# Fitting a helical minibinder to a Pseudoalteromonas HPt domain

A binder for this site has to cover exposed nonpolar side chains while accommodating the charged and polar groups scattered among them. Burying a nonpolar surface is generally favorable, but burying a polar group without giving it a partner costs energy. The target is an HPt domain-containing protein from an unclassified Pseudoalteromonas, and the binder is a helical miniprotein of 93 residues. All structures and binding outcomes described here are computed, and none has been measured.

Target sequence: MSKTTQNTLNTEDETSLSYWITIFGSEQDAISVANVFYDTLNADLSGLVIAAEHKDLNKCEALLHKIKGSIMVVKIDHLRIKIETCEESISNKKQINNSVFTLIQELLMLNRSVKVWLD

Starting binder sequence: SLLEALARMMNYPNLKFHIKAIKVLLRRLKKTDDDEEFREFAEMIEYAIEFALEIMEEFREDDDDDDDDDDFDELFEELMKLAEKIKEAIKKR

Predicted complex (target, then binder):
Amino acid sequence: MSKTTQNTLNTEDETSLSYWITIFGSEQDAISVANVFYDTLNADLSGLVIAAEHKDLNKCEALLHKIKGSIMVVKIDHLRIKIETCEESISNKKQINNSVFTLIQELLMLNRSVKVWLD
Amino acid sequence: SLLEALARMMNYPNLKFHIKAIKVLLRRLKKTDDDEEFREFAEMIEYAIEFALEIMEEFREDDDDDDDDDDFDELFEELMKLAEKIKEAIKKR
């Protein structure tokens, strides 16, 4: 119970409001940045779902790169690594596999976690 | 003309995010006394600038490049200068 009950997202508290306050300096600034982050990631994920369903490799790579930029700014390293793995997989294998859809689910969960403390 | 540049940027929320993050992180950088925090914030700002510049280059490649966009070029140059200032500030610490 104890070691698995605090899984707010993926693995760490890095997606908590307190973590974002540590980065951006105040609750007001953290919420301000997180609102734009939430809207940005939502738009990029919506595009990524469509591109993946259409097997549009170039668009998937472009959207993954943009999502990586947002993730790197907020320093969520485990998601950055997963995004890079998906980018490499598409580049090497020239196809869309389940890892892209698994990553989409993880990123949607991140946005749900962020949304909880924006409300 | 600035309003036109901002209107075009509103269609690209990724650019908006990176500019927002840069502004907030710069305030943190200017107030921090801690060398480790300084390097961390500076690195985050550098990433945000790098991605913002990439996004802006995509705009130029998709647009008809024969049209001059002075406000766009000014923002691009300001981001380049800011990146240079950040690199110099890191070296002095």

The starting design meets the target with its first two helices. On helix 1, binder F17 lies against target V36, F37, T40, S70 and V73, while binder V24 and L25 meet target F24. On helix 2, binder Y47 and F51 cover target M72, and binder E40 and E58 pair with target K75 and K66, respectively. Each round alters the incumbent, meaning the best design so far, and is judged against it. Changes always refer to binder residues.

## Helix 1, opposite target T40 and residues 22–29

Round 1 introduces P13→L, which is expected to enhance affinity. Like the proline, the leucine rests against target T40 and hydrogen-bonds to it through the backbone. The differences appear nearby: binder M10 gains contact with target A43 and binder N11 forms a hydrogen bond to target K66, while binder H18 loses contact with target G69. Leucine is nonpolar and, unlike proline, readily adopts helical geometry, so it may let this stretch of helix 1 settle more favorably against the target. The variant becomes the incumbent.

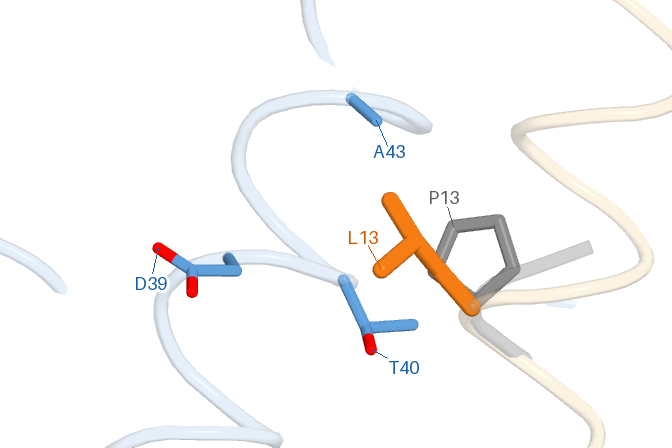
P13→L is shown near target D39, T40 and A43, with the old side chain in gray, the new one in orange and target residues in blue. The close-ups each come from a single predicted structure, whose polar contacts are dashed; the text goes by what most predictions agree on, which may be fewer bonds.

With L13→S + R28→K in round 2, the modelled interaction gets much weaker. Serine keeps the backbone hydrogen bond to target T40 but trades nonpolar contact with that residue for further hydrogen bonding. Lysine at binder position 28 still bonds to the backbone of target T22 and I23, yet gives up the arginine's contact with target F24 and G25. Binder M44 picks up target V73. Both changed positions keep polar interactions and lose packing, which suggests that hydrogen bonds alone are insufficient, although the loss cannot be assigned to either change. The incumbent stays.

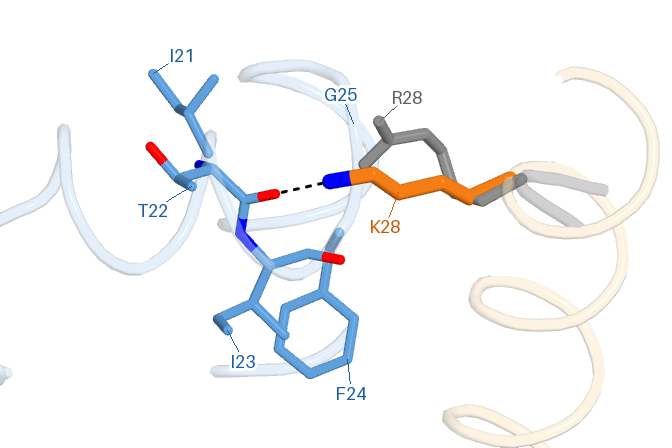
R28→K is shown beside target I21, T22, I23, F24 and G25.

Round 3 tests R27→K, and predicted affinity is essentially unchanged. Both side chains form a salt bridge with target D29. A positive charge on a long, flexible side chain appears to serve here in either form, and the incumbent keeps its arginine.

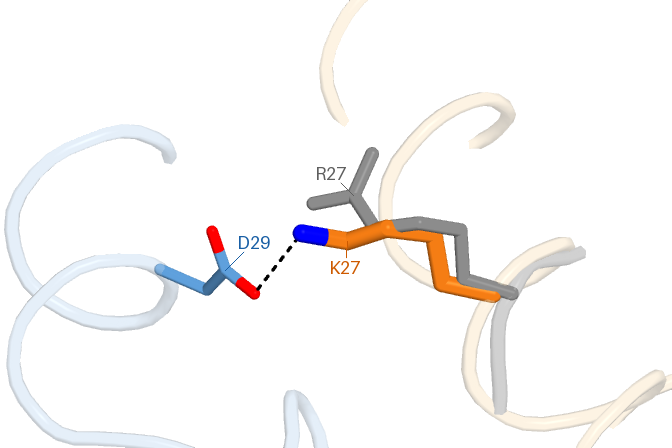
R27→K is shown with target D29.

## The patches around target F24 and M72

The pair L25→K + F51→Y, in round 4, is expected to reduce affinity sharply. On helix 1, the leucine lies against the ring of target F24, whereas the lysine loses that contact and hydrogen-bonds to the backbone of target I23. On helix 2, tyrosine retains the phenylalanine's contacts with target H65, G69 and M72 but not with K68. Each change adds a polar group where a nonpolar side chain covered the target, which may carry a cost in shedding water. Their separate effects are unknown, and neither is kept.

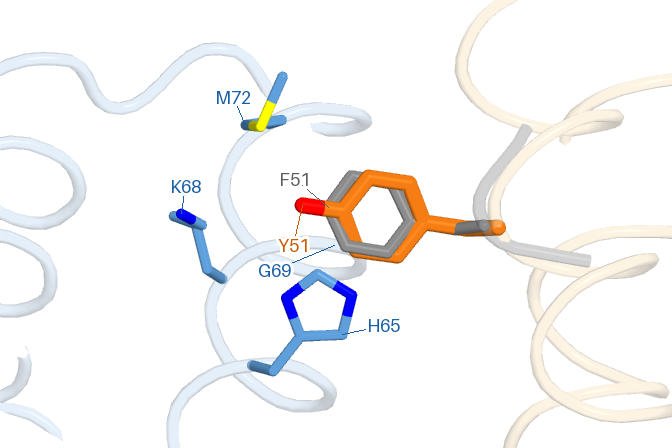
F51→Y is shown among target H65, K68, G69 and M72.

Round 5 combines R28→L + F51→D, and the modelled interaction is far weaker than the incumbent's. Leucine still reaches target F24, but it cannot hydrogen-bond to the backbone of target T22 and I23, and it also loses target G25. The short, charged aspartate only grazes target H65 and G69, where phenylalanine spanned these residues along with K68 and M72. Farther off, binder L13 loses its packing against target T40, and binder N14 its packing against target K66. The disturbance thus spreads beyond the changed positions, with either or both potentially responsible. The pair is discarded.

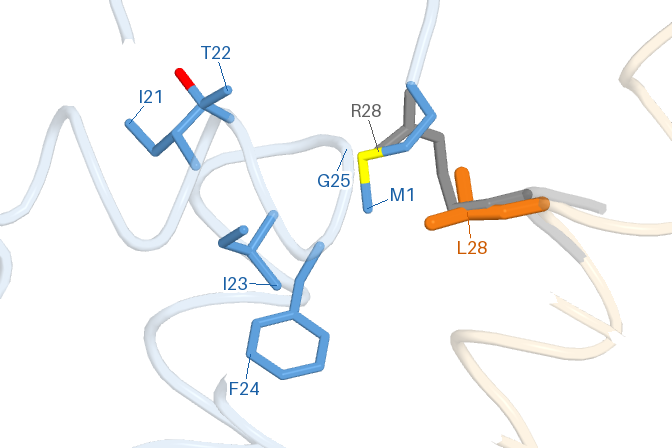
R28→L is shown near target M1, I21, T22, I23, F24 and G25.

## Along helix 2

In round 6, R60→A has no appreciable effect on predicted affinity. Neither residue makes a lasting contact with the target, so removing the long, charged side chain takes nothing obvious from the interface. The incumbent is retained.

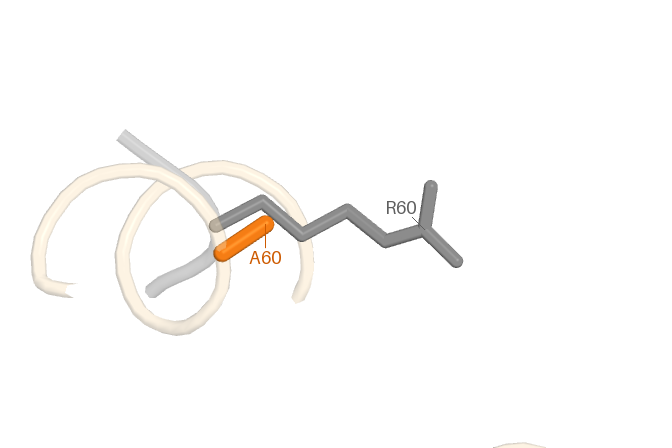
R60→A is shown, with no target residue near enough to be drawn.

A48→G, in round 7, leaves the modelled interaction about as strong as before. Alanine and glycine each only brush target V73, so the lost methyl group probably contributes little to the interface. Glycine generally makes a helix less stable, but no penalty is evident in this comparison. The change is not adopted.

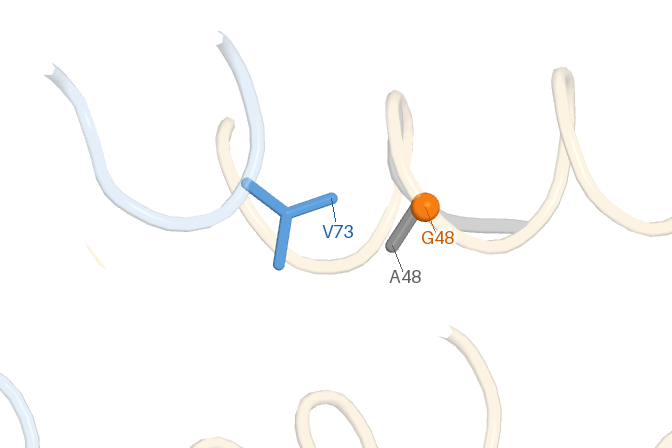
A48→G is shown next to target V73.

Round 8 makes the single change F51→M, and expected affinity holds roughly steady. Methionine keeps contact with target H65 and G69 while losing K68 and M72, and binder Y47 gains contact with target G69. An aromatic ring therefore seems dispensable at this position when another sizeable nonpolar side chain takes its place. This is compatible with the predicted losses for the designs carrying the more polar tyrosine and aspartate, though each of those has a second change. The incumbent keeps F51.

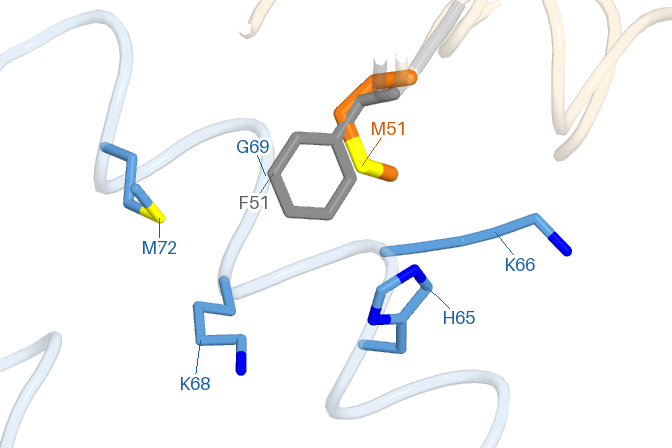
F51→M is shown with target H65, K66, K68, G69 and M72.

## Helix 1, opposite target residues 22–25 and A43

R28→H, the sole change in round 9, is expected to reduce affinity greatly. Histidine preserves contact with target F24 and G25, but it hydrogen-bonds to the backbone of target F24 in place of T22 and I23. Those two residues lie at the end of a target helix, where backbone carbonyls typically lack helical partners and suit a positively charged donor.

The likely explanation is that arginine does two jobs, reaching that backbone while also lying across target F24 and G25. Histidine keeps the packing without the original bonds, lysine in round 2 keeps the bonds without the packing, and leucine in round 5 keeps only part of the packing. Only this round isolates the position, but all three results fit that reading. R28 remains in the incumbent.

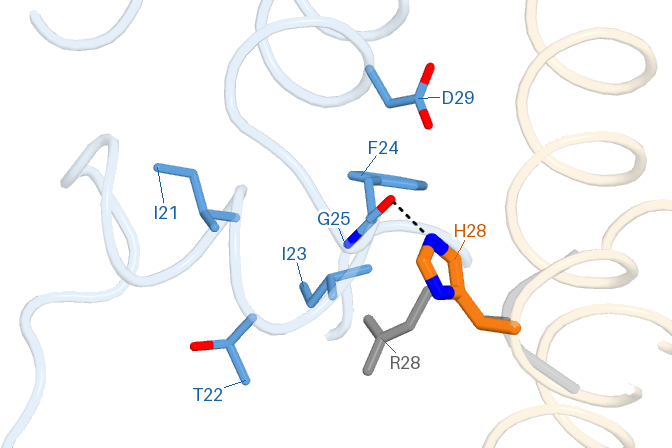
R28→H is shown beside target I21, T22, I23, F24, G25 and D29.

Round 10 brings M10→I + E36→D, and the modelled interaction gets stronger. Methionine at binder position 10 contacts target A43 and L63, and isoleucine keeps these while adding target D44 and K66. On helix 2, the glutamate has no persistent partner, and the aspartate makes only a glancing contact with target S2. Elsewhere, binder L3 gains contact with target I50, binder K16 with target V36 and binder H18 with target G69, while the hydrogen bond from binder N11 to target K66 disappears.

The branched, less flexible isoleucine may fit well between the nonpolar residues and the carbon portions of the charged ones, helping to seat helix 1. The contacts point toward that explanation, but neither change is tested alone. Both are carried forward in the new incumbent.

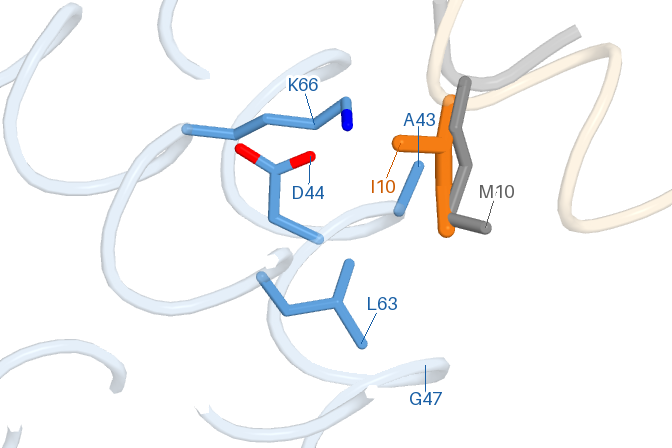
M10→I is shown among target A43, D44, G47, L63 and K66.

## Helix 2, opposite target V73 and K75

For E40→L + M44→Q in round 11, the computed affinity is about the same as the incumbent's. Leucine replaces the salt bridge to target K75 with a nonpolar contact to the same residue, whose long carbon chain can accommodate one. Glutamine keeps the methionine's contact with target K75 and adds a hydrogen bond to the backbone of target V73. Binder H18 loses target G69. The salt bridge may be worth little, or the new contacts may offset its loss. Neither change is retained.

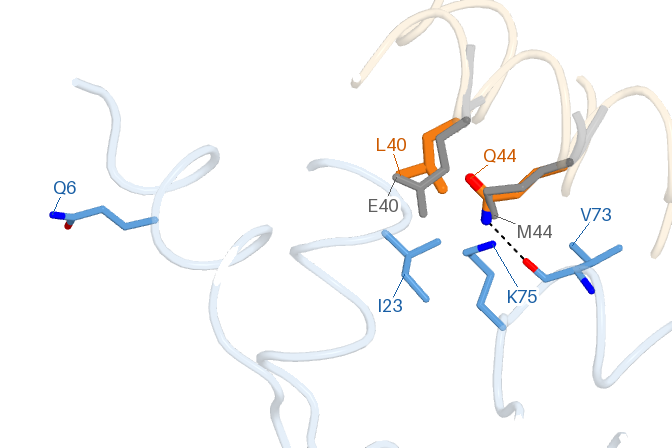
E40→L + M44→Q is shown near target Q6, I23, V73 and K75.

Round 12 tries E37→L + M44→Q, with no clear shift in the modelled interaction. The glutamate at binder position 37 only skims target M1, and leucine finds no stable partner. Glutamine again contacts target K75 and bonds to the backbone of target V73. Binder E40 is left in place this time, yet the added hydrogen bond still brings no predicted gain, perhaps because it merely replaces bonds to water. The incumbent stands.

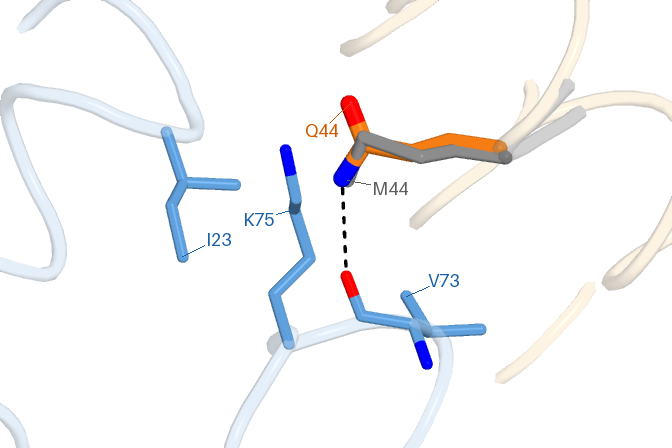
M44→Q is shown with target I23, V73 and K75.

## The binder's outer positions and the contact with target K66

L2→A, in round 13, is predicted to be neutral for affinity. This position near the start of helix 1 has no sustained contact with the target as either residue, so the smaller side chain leaves no evident gap at the interface. The incumbent keeps L2.

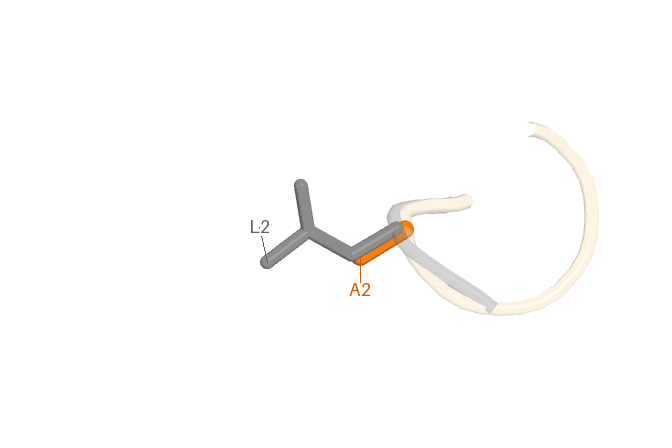
L2→A is shown, with no target residue within drawing range.

Round 14 shortens an acidic side chain on helix 2 with E58→D, and the modelled interaction is comparable in strength. The salt bridge to target K66 survives, probably because the flexible lysine can make up for the shorter reach. The change is not carried forward.

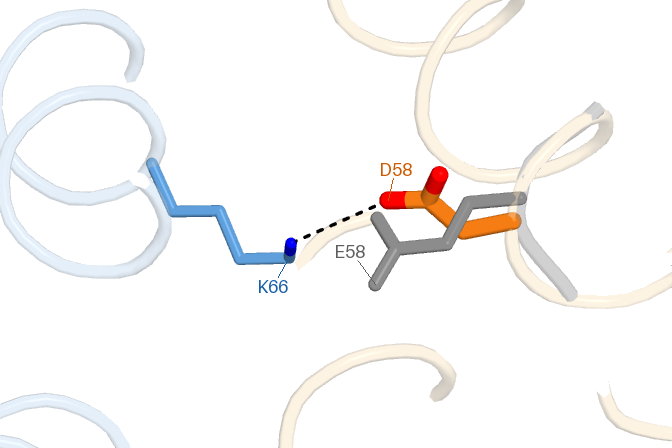
E58→D is shown with target K66.

With A5→E in round 15, expected affinity again stays level. Neither residue at this helix 1 position engages the target consistently, and the added charge presumably remains in water. The incumbent is unchanged.

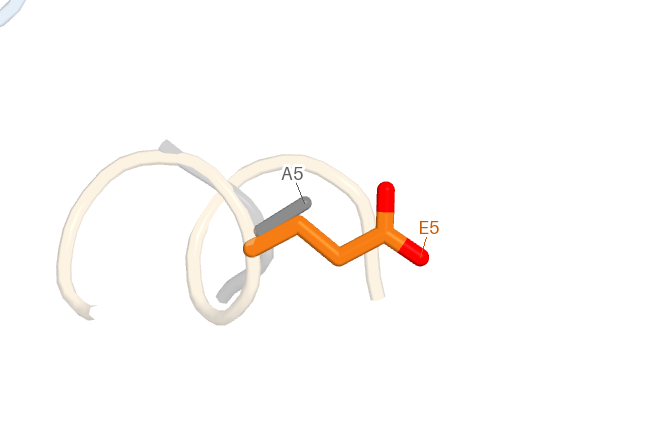
A5→E is shown without target residues, as none lies close enough.

Round 16 pairs E37→L + K92→A, and the modelled interaction is neither appreciably stronger nor weaker. As in round 12, leucine gives up only a marginal contact with target M1. Binder position 92, on helix 3, has no regular contact with the target before or after the change. Both charges appear peripheral to the interface, and the incumbent is kept.

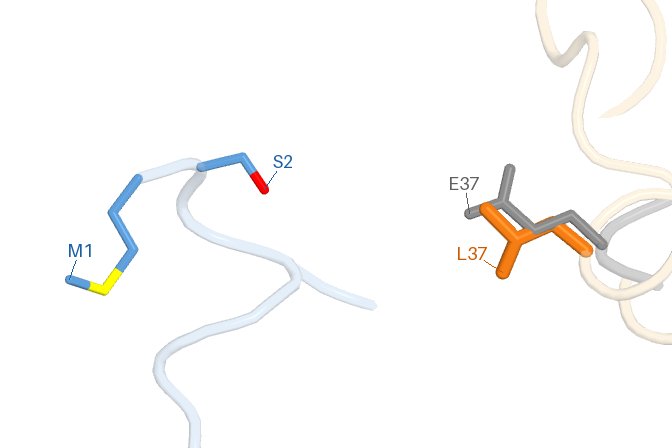
E37→L is shown near target M1 and S2.

## The resulting interface

The best design is the incumbent from round 10, which differs from the start by M10→I + P13→L + E36→D. Its modelled interaction is much stronger than that of the starting design, and its interface is predicted with confidence.

Final binder sequence: SLLEALARMINYLNLKFHIKAIKVLLRRLKKTDDDDEFREFAEMIEYAIEFALEIMEEFREDDDDDDDDDDFDELFEELMKLAEKIKEAIKKR

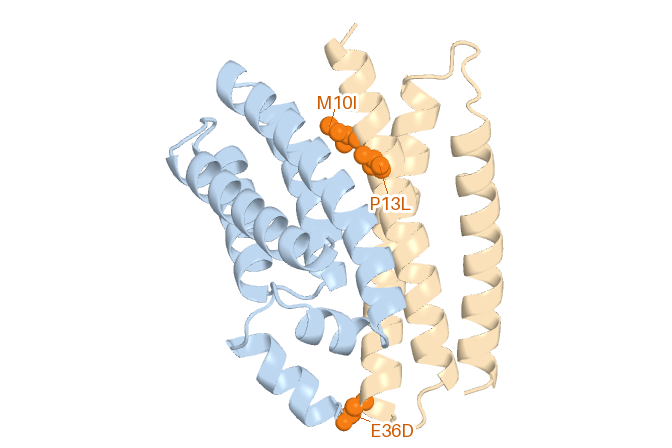
The whole final complex is shown with the target in pale blue, the binder in pale orange and the side chains that differ from the start as orange spheres.

## What the target asks of a binder

The predictions favor a helix 1 that lays nonpolar side chains along the target and has arginine at position 28, where it can bond to the backbone of target T22 and I23 while covering F24 and G25. Leucine is preferred to proline at binder position 13, against target D39 and T40. Isoleucine at position 10, between target A43 and L63, is also favored, although its evidence is shared with D36. Binder F17 sits in a broad, mostly nonpolar patch, V24 and L25 cover target F24, and N14 hydrogen-bonds to target D44. Of these, F17, V24 and N14 are never varied, so their importance is inferred from contacts alone.

On helix 2, the models favor a large nonpolar residue at position 51, either phenylalanine or methionine, over target H65 and G69, with binder Y47 covering target M72. The salt bridges are more accommodating: arginine or lysine serves at binder position 27 opposite target D29, and glutamate or aspartate at position 58 opposite target K66. The changes tried at binder positions 2, 5, 37, 40, 44, 48, 60 and 92 make little predicted difference.

The clearest thing to avoid is replacing binder R28, since every design that does so is predicted to bind far more weakly. The predictions also argue against polar or charged replacements at binder positions 13, 25 and 51, though that evidence comes only from paired changes.